A tryptophan in a loop near the start of the target chain was the most distinctive residue of this site, offering a broad aromatic surface beside a beta strand that a binder could pair with. The target was a peptidase A2 domain-containing protein from Gammaproteobacteria, and the binder was a 64-residue minibinder. All structures were predicted, and every effect on binding was judged from a model's assessment of the interface, with nothing measured.

Target sequence: MKPFPEHNVCEFSPWTGCAPLHIESWQGINKLIIGVHCKIEKANVENIAMLDTAAEWSIIGGKLAEKILEDKTLSIPTHLPITLSTRLGKFTGNVHRLAVSLIAEKGRGHDLEVDGSFIIMPDWKGPMVLGFHGFLERILFAIDHGVSSQQQGYIYFAMP

Starting binder: MVRPTIKRGVFIVFVDDDDSLEVVANESAPERTEEILEASAKSRNPRLRRAFRAVLRAFRRARR

Here is the predicted structure of the unmutated complex.
Amino acid sequence: MKPFPEHNVCEFSPWTGCAPLHIESWQGINKLIIGVHCKIEKANVENIAMLDTAAEWSIIGGKLAEKILEDKTLSIPTHLPITLSTRLGKFTGNVHRLAVSLIAEKGRGHDLEVDGSFIIMPDWKGPMVLGFHGFLERILFAIDHGVSSQQQGYIYFAMP
Amino acid sequence: MVRPTIKRGVFIVFVDDDDSLEVVANESAPERTEEILEASAKSRNPRLRRAFRAVLRAFRRARR
């Protein structure tokens, strides 16, 4: 076994990029989340979004949602209202299309820009969510949680 | 032990007792998915190589 650091990094040529997973505590939901660095392209805003393969929808809330609703150049509204019942309460928003990129770790491939669809809900108190509809269904990815054999988890991503 | 589990086109493979790998198999782009899995199954990391081989076998079986 080699002691060198090439274990779970982005050495795979067919993946567009690879990014570390962030374990964070989200204040509003009192839980640890598994996050990934992303960028809302038109807003030029970077964020840590929760990766949730079990979440039905992708969500943007808070001040970023307010900014998106106020500045029509940041997204394309679809006028599709969605109401979600969650642990944090019941929330309603409309689905907007916007480009969101997964940011690759420096030297570990390239960022992946995704034409995403997000429920825009200013009153949402949870983190930005990358769920199945609107985001994860539109890419290829592999999540290595790194629990017992590694200290750092990673996501590998590519376009289909 | 490696046992793929399929959920919404996502393969969950347990490499050790506590380790897992989640991989999305995109059925609308099966050639691209297989290409990535084949290359990933040649990983120099033995844990990832084994996991991606299991996912690749499950993906090929599901496509038949």
């Amino acid at each position: 076994m080699k002691p060198f650091p090439e274990h779970n990094v982005c050495e795979f040529s067919p993946w567009t990029g690879c990014a570390p997973l962030h374990i964070e505590s989200w204040q509003g939901i009192n839980k640890l989340i598994i996050g990934v660095h992303c960028k809302i392209e038109k807003a030029n805003v970077e964020n840590i979004a929760m990766l949730d393969t079990a979440a039905e929808w992708s969500i943007i809330g808070g001040k970023l949602a307010e900014k998106i609703l106020e500045d029509k150049t940041l997204s394309i509204p679809t006028h599709l209202p969605i109401t979600l019942s969650t642990r944090l309460g019941k929330f309603t928003g409309n689905v907007h299309r916007l480009a969101v990129s997964l940011i690759a770790e420096k030297g570990r491939g390239h960022d992946l820009e995704v034409d995403g669809s997000f429920i825009i809900m200013p009153d949402w108190k949870g983190p930005m969510v990358l769920g199945f509809h609107g985001f994860l269904e539109r890419i290829l990815f592999a999540i290595d949680h790194g629990v017992s054999s590694q200290q750092q988890g990673y996501i590998y991503f590519a376009m289909p | 032990m490696v046992r793929p589990t399929i959920k919404r086109g996502v393969f969950i493979v347990f490499v050790d007792d506590d380790d897992s790998l989640e991989v999305v198999a995109n059925e609308s782009a099966p050639e691209r998915t297989e290409e990535i899995l084949e290359a990933s199954a040649k990983s120099r990391n033995p844990r990832l190589r084994r996991a991606f081989r299991a996912v690749l076998r499950a993906f090929r079986r599901a496509r038949r």

At the start, the binder's second strand paired with the target's strand at Phe141 and Ile143. Its first helix lay across the target's Pro14 and Trp15, and its second helix reached Trp15, Ala142 and Asp144. Each variant was made from, and compared with, the best design so far, which we will call the parent sequence.

## Variant 1: D19G

D19G was strongly disfavored by the calculation. Asp19, in the binder's second strand, had only grazed the target's Gly146, Val147 and Ser148, yet with glycine there was no reliable binding pose. Such light contacts hardly explained this; glycine's flexibility may have loosened the strand.

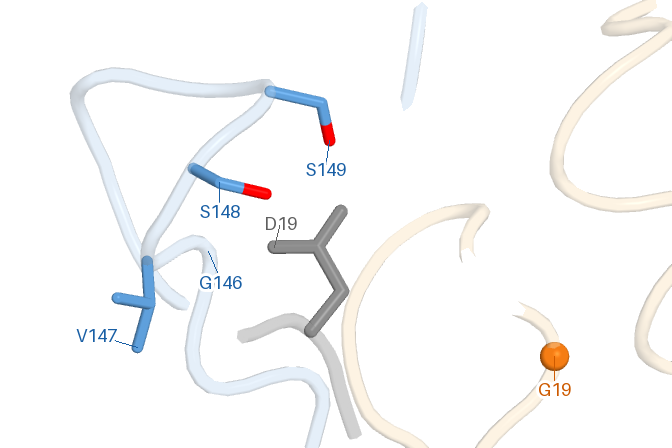
D19G laid onto the parent's pose near Gly146, Val147 and Ser148, with the old side chain gray, the new residue orange and the target's residues blue. The close-ups each come from a single predicted structure, whose polar contacts are dashed; some don't hold up in repeat predictions, and the text doesn't count them.

## Variant 2: A39E/R47E

The calculation also came down heavily against A39E/R47E, and the complex became uncertain. The binder's Ala39 had rested on the target's Pro14, while its Arg47 had formed a salt bridge with Asp144. One glutamate could have crowded a nonpolar contact and the other repelled the aspartate, but their effects were not separated.

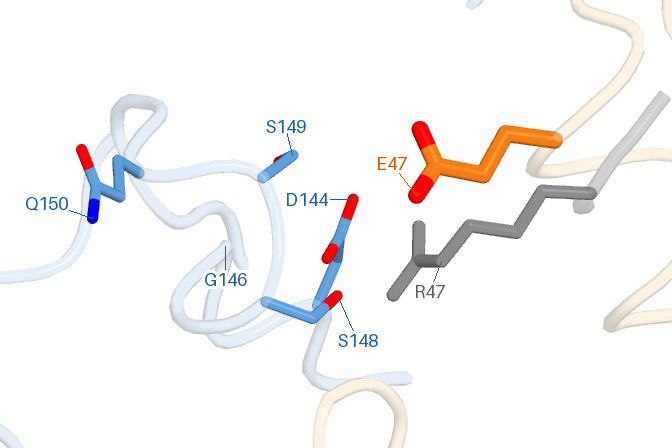
R47E with the target's Asp144, Gly146 and Ser148.

## Variant 3: L21M

L21M made no real difference to the calculation. Methionine lay against the target's Asp144 as leucine had, suggesting that either nonpolar chain suited this strand position. A new contact between the binder's Asn45 and the target's His7 brought no evident benefit, and leucine stayed.

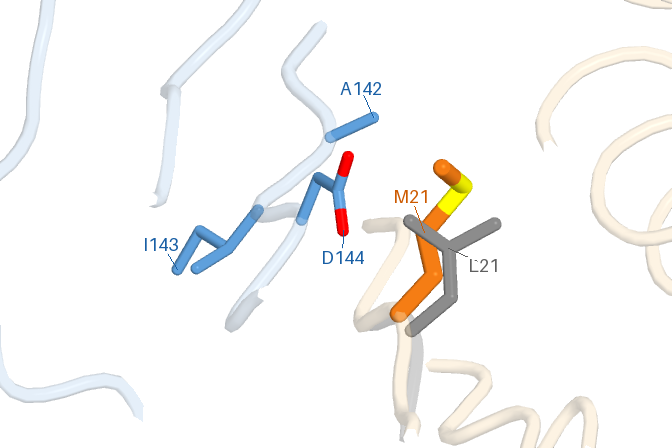
L21M beside the target's Ala142, Ile143 and Asp144.

## Variant 4: N26P

N26P was favored by the calculation and became the parent sequence. Asn26, in the loop after the binder's second strand, had touched the target's Leu140 and Pro160; proline kept the Pro160 contact. With no contact gained, the advantage may have come from a stiffer loop and a compact, nonpolar ring suited to these neighbors.

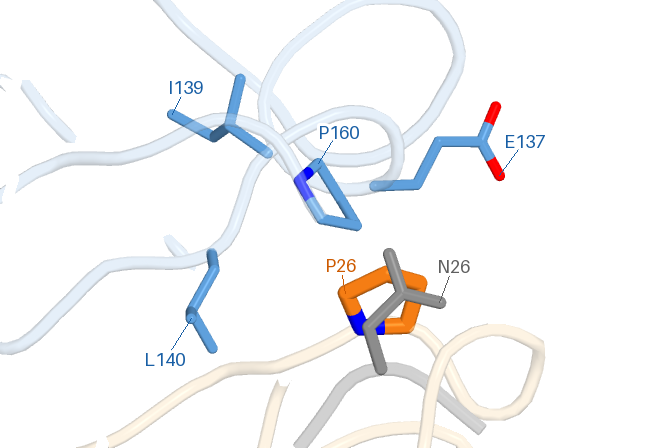
N26P near the target's Ile139, Leu140 and Pro160.

## Variant 5: P26M

At the same position, P26M was sharply disfavored. Proline had sat against the target's Pro160, whereas methionine left the binder without a dependable placement. Since asparagine had been tolerated, losing rigidity seemed an incomplete explanation, and the longer side chain may have fitted poorly.

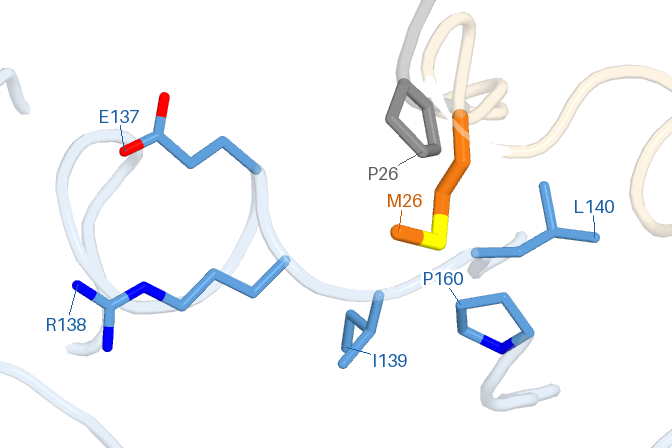
P26M among the target's Glu137, Leu140 and Pro160.

## Variant 6: L21E

The calculation strongly disfavored L21E. The binder's Leu21 had leaned on the target's Asp144, and with glutamate the model could not settle on a complex. Given that methionine had been accepted here, the likely problem was a negative charge next to the aspartate.

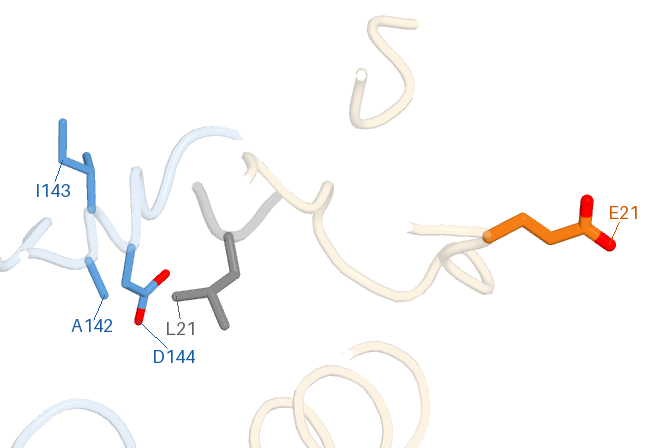
L21E laid onto the parent's pose beside the target's Ala142, Ile143 and Asp144.

## Variant 7: F11Q

F11Q was favored, and it joined Pro26 in the parent sequence. Phe11, on the binder's first strand, had made no lasting contact with the target, and glutamine only brushed Thr53. A polar side chain may have suited this edge of the interface, although so faint a contact did not account for the gain.

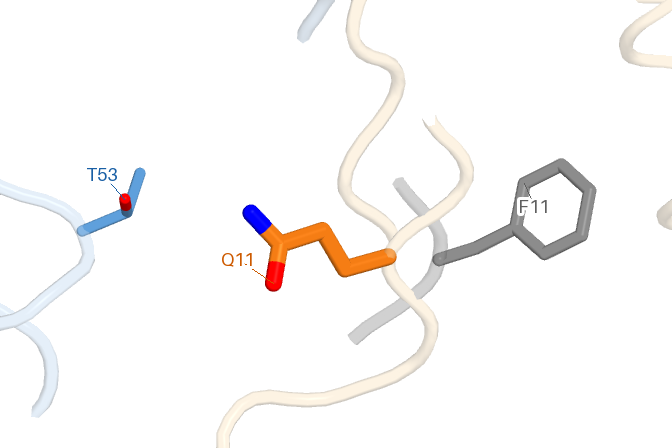
F11Q near the target's Thr53.

## Variant 8: P46L

P46L was disfavored by a wide margin. Pro46, at the start of the binder's second helix, had no persistent target contact, yet leucine cost the design its well-defined pose. Proline often suits a helix's first turn, so it may have helped position the neighboring Arg47 and Leu48.

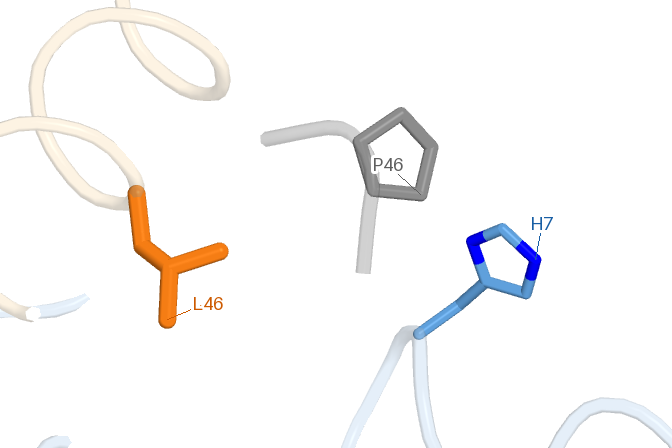
P46L laid onto the parent's pose near the target's His7.

## Variant 9: S20F

The calculation was indifferent to S20F, which was not kept. Both serine and phenylalanine touched the target's His145 and shared a backbone hydrogen bond with it. Strand pairing uses main-chain atoms, which probably explained why such different side chains served equally well.

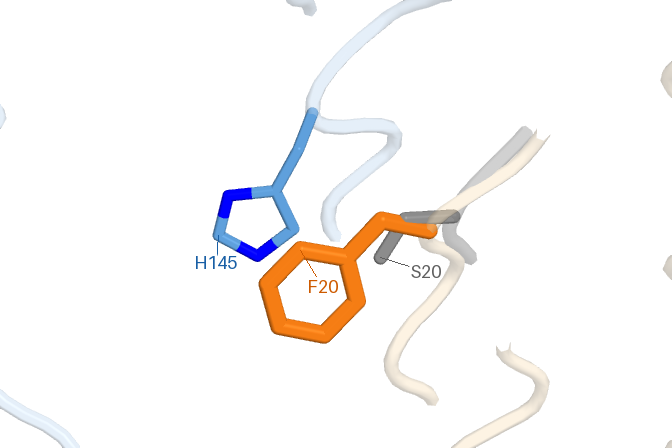
S20F beside the target's His145.

## Variant 10: R8F/L48V

R8F/L48V was heavily disfavored and yielded no trustworthy complex. Arg8, in a binder loop, had lain against the target's Phe132, and Leu48, in the second helix, against Asp144. Phenylalanine removed a flexible, charged chain, while valine is shorter than leucine and less comfortable in helices. Either could have been responsible.

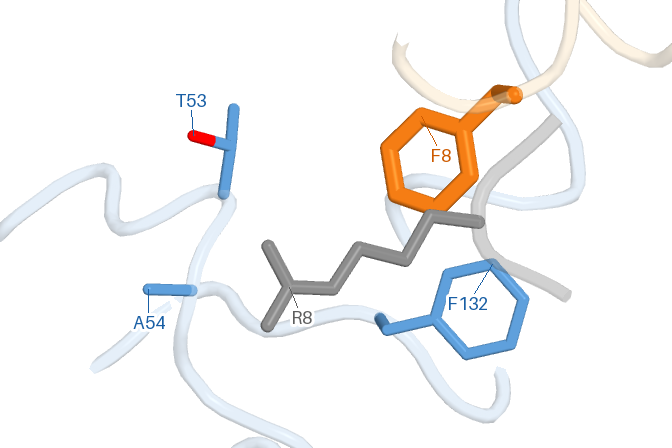
R8F with the target's Thr53, Ala54 and Phe132.

## Variant 11: R8A/S40A

For R8A/S40A, the calculation was again strongly unfavorable. Alanine at binder position 8 no longer reached the target's Phe132. In the first helix, Ala40 touched Pro14 but lacked the hydroxyl with which Ser40 had hydrogen bonded to Trp15. The binder's Val23 gained a contact with Ala142, apparently too little to compensate, though the two losses could not be weighed separately.

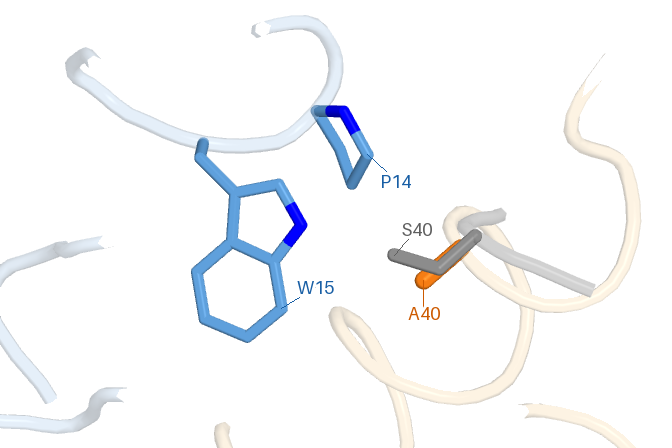
S40A beside the target's Pro14 and Trp15.

## Variant 12: R8P

R8P, made alone, was disfavored by the calculation. Proline lost the contact with the target's Phe132, and the binder's Ser20 stopped packing against His145. Arginine's long chain can lie along an aromatic ring, so its reach probably mattered, although proline may also have reshaped the loop.

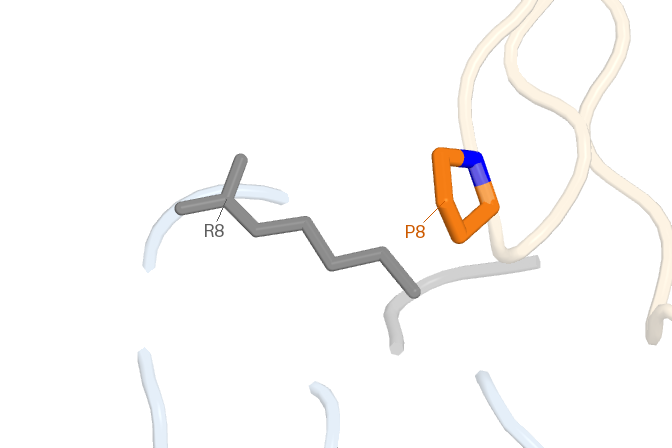
R8P, with the parent binder laid onto the new pose and no target residue close enough to be drawn.

## Variant 13: R32M

The calculation went firmly against R32M, a large setback. Arg32, in the binder's first helix, had hydrogen bonded to the backbone of the target's Met159 and rested on Pro160. With methionine, the binder's placement became unreliable. Methionine offers length but no side-chain hydrogen bond donor, which suggested that arginine's polar tip was important.

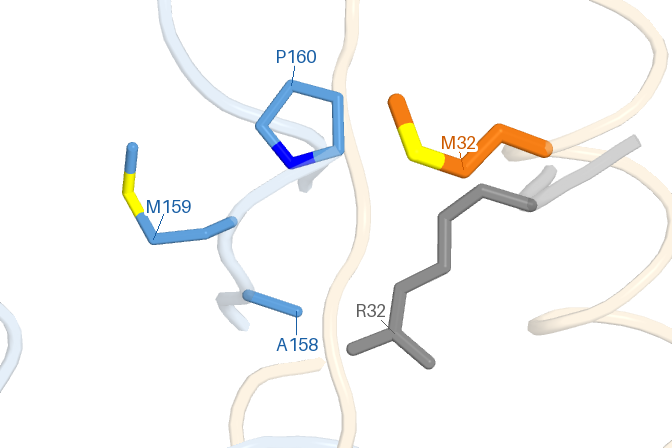
R32M laid onto the parent's pose near the target's Ala158, Met159 and Pro160.

## Variant 14: M1Y

M1Y came out about level with the parent sequence and was set aside. The binder's first residue had made no stable contact, and tyrosine merely skimmed the target's Lys31, Thr86, Arg87, Leu88 and Trp124. Glancing contacts from a presumably mobile terminus seemed to add little.

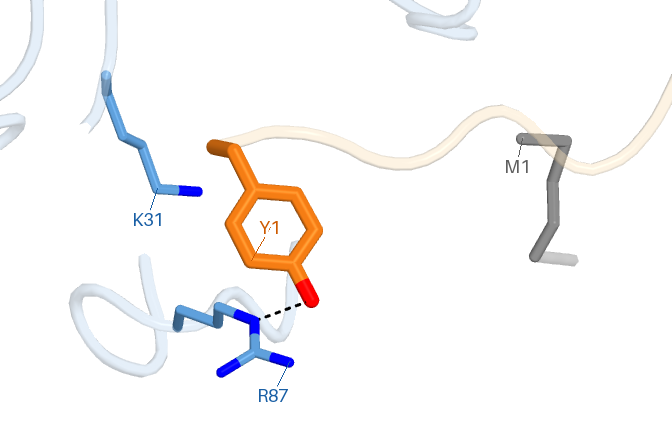
M1Y near the target's Lys31 and Arg87, with the parent binder laid onto the new pose.

## Variant 15: K7L/R8T

K7L/R8T was disfavored. In this binder loop, Leu7 lost the faint contact that lysine had made with the target's Phe132, and Thr8 only grazed the ring on which arginine had rested. This fitted a preference for arginine at position 8, without isolating it.

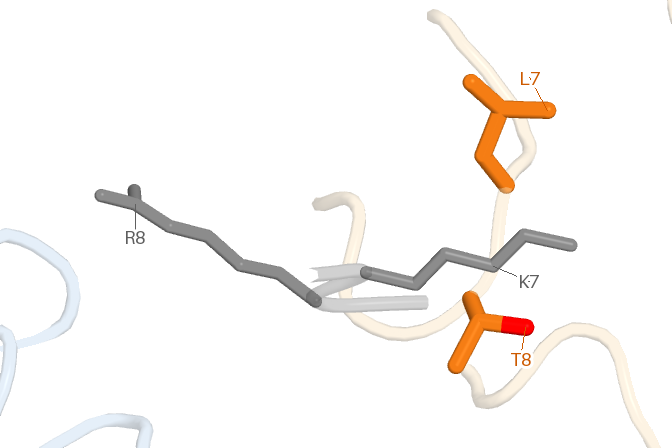
K7L/R8T, with the parent binder laid onto the new pose and no target residue close enough to be drawn.

## Variant 16: V24G/S43A

The calculation strongly disfavored V24G/S43A, leaving the pose unresolved. The binder's Val24 had both paired with and packed against the target's Phe141, and its loop residue Ser43 had hydrogen bonded to Glu11. Glycine removed a strand-favoring side chain and alanine removed a hydroxyl; either or both may have mattered.

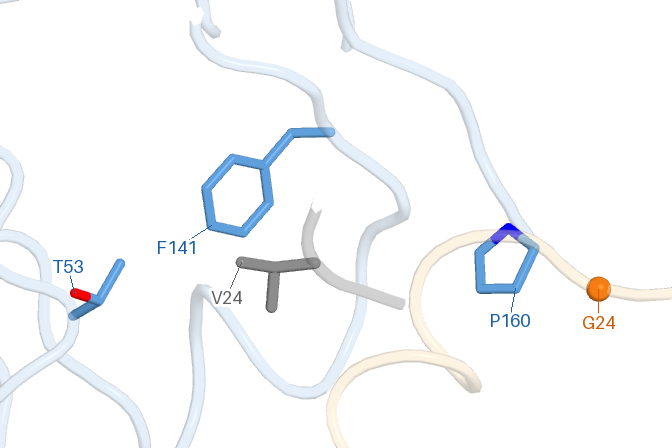
V24G laid onto the parent's pose near the target's Thr53, Phe141 and Pro160.

## Variant 17: D18N/E22D

D18N/E22D was neither favored nor disfavored, so the parent sequence stood. Asn18, in a binder loop, stayed lightly in touch with the target's Val147 and Ser148 but lost Gly146. Asp22 preserved the backbone hydrogen bond to Ile143. Glu22's initial hydrogen bonds to Thr53 and His145 were already absent in the parent, so shortening it probably sacrificed little.

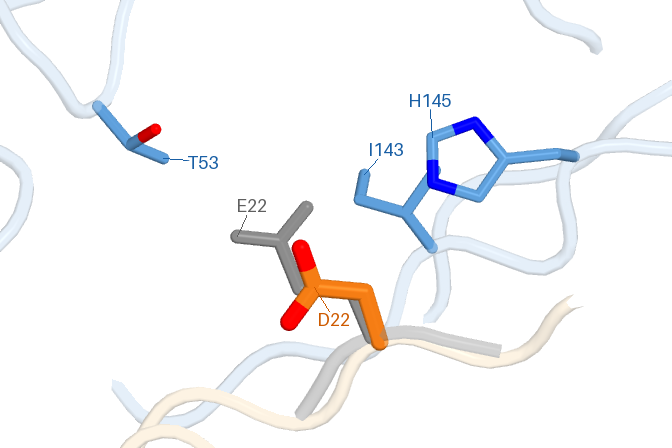
E22D with the target's Thr53, Ile143 and His145.

## Variant 18: D19N/E22L

D19N/E22L was favored by the calculation, and both mutations were carried forward. On the binder's second strand, Asn19 brushed the target's Val147 just as aspartate had. Leu22 kept the backbone bond to Ile143 and added packing against it, while the binder's Ser20 lost its packing on His145. The new hydrophobic contact was a plausible source of the gain, but neither mutation was tested alone.

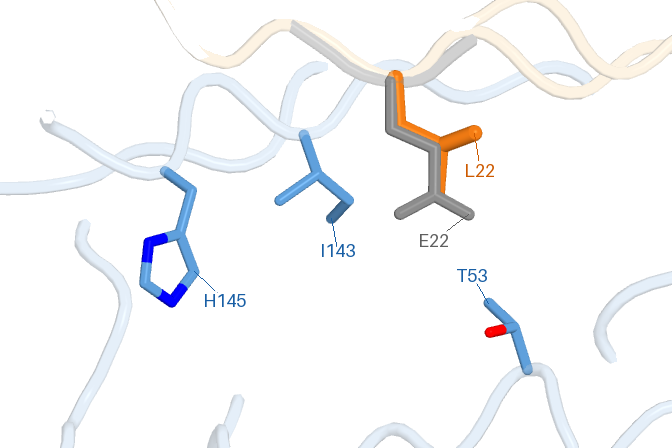
E22L with the target's Thr53, Ile143 and His145.

## Variant 19: R44P

R44P left the calculation essentially unchanged and was not adopted. Arg44, in the loop between the binder's helices, had by now exchanged its initial salt bridge with the target's Glu11 for contacts with Phe4 and Pro5. Proline lay against Glu11 instead, suggesting that this position had more than one acceptable arrangement.

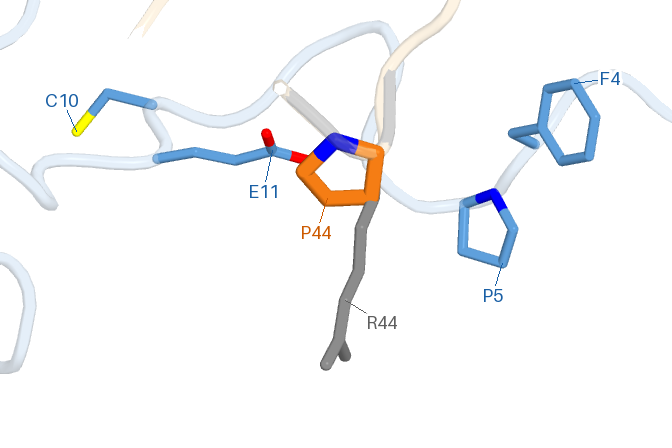
R44P among the target's Phe4, Pro5 and Glu11.

## What the predictions favored

The best design was variant 18, carrying F11Q/D19N/E22L/N26P. The calculation favored it greatly over the starting binder and modelled its interface with confidence.

Final binder: MVRPTIKRGVQIVFVDDDNSLLVVAPESAPERTEEILEASAKSRNPRLRRAFRAVLRAFRRARR

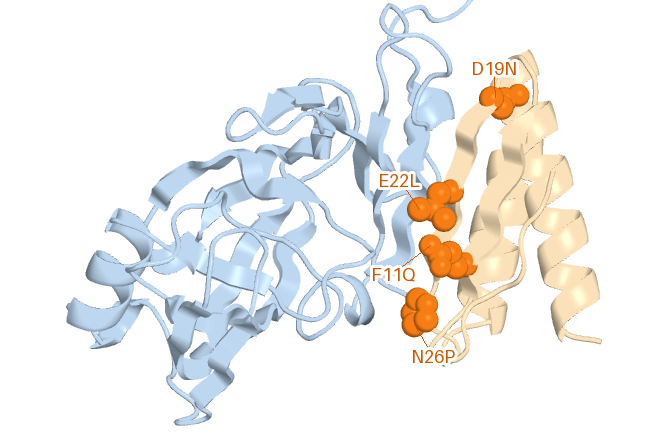
The final complex, with the target pale blue, the binder pale orange and the side chains that differ from the start as orange spheres.

The predictions favored a binder built around a paired strand, with positions 20, 22 and 24 making backbone hydrogen bonds to the target's His145, Ile143 and Phe141. Position 20 accepted a small or a large side chain, while the best design used hydrophobic ones at 22 and 24. Beside the target's Asp144, it held a nonpolar residue at 21, along with Arg47 and Leu48.

Around the target's Pro160, the calculation preferred a compact proline at 26 and an arginine at 32 that could bond to the backbone of Met159. The binder's Ile36, Ala39 and Phe52 covered the Pro14 and Trp15 patch, with Ser40 hydrogen bonding to the tryptophan. Arginine at 8 suited the target's Phe132, and glutamine was preferred to phenylalanine at 11.

The predictions argued against acidic residues facing Asp144, glycine in the pairing strand, methionine at 26 or 32, and replacing Arg8. They also favored keeping Pro46, a residue that appeared to support the interface without steadily touching the target.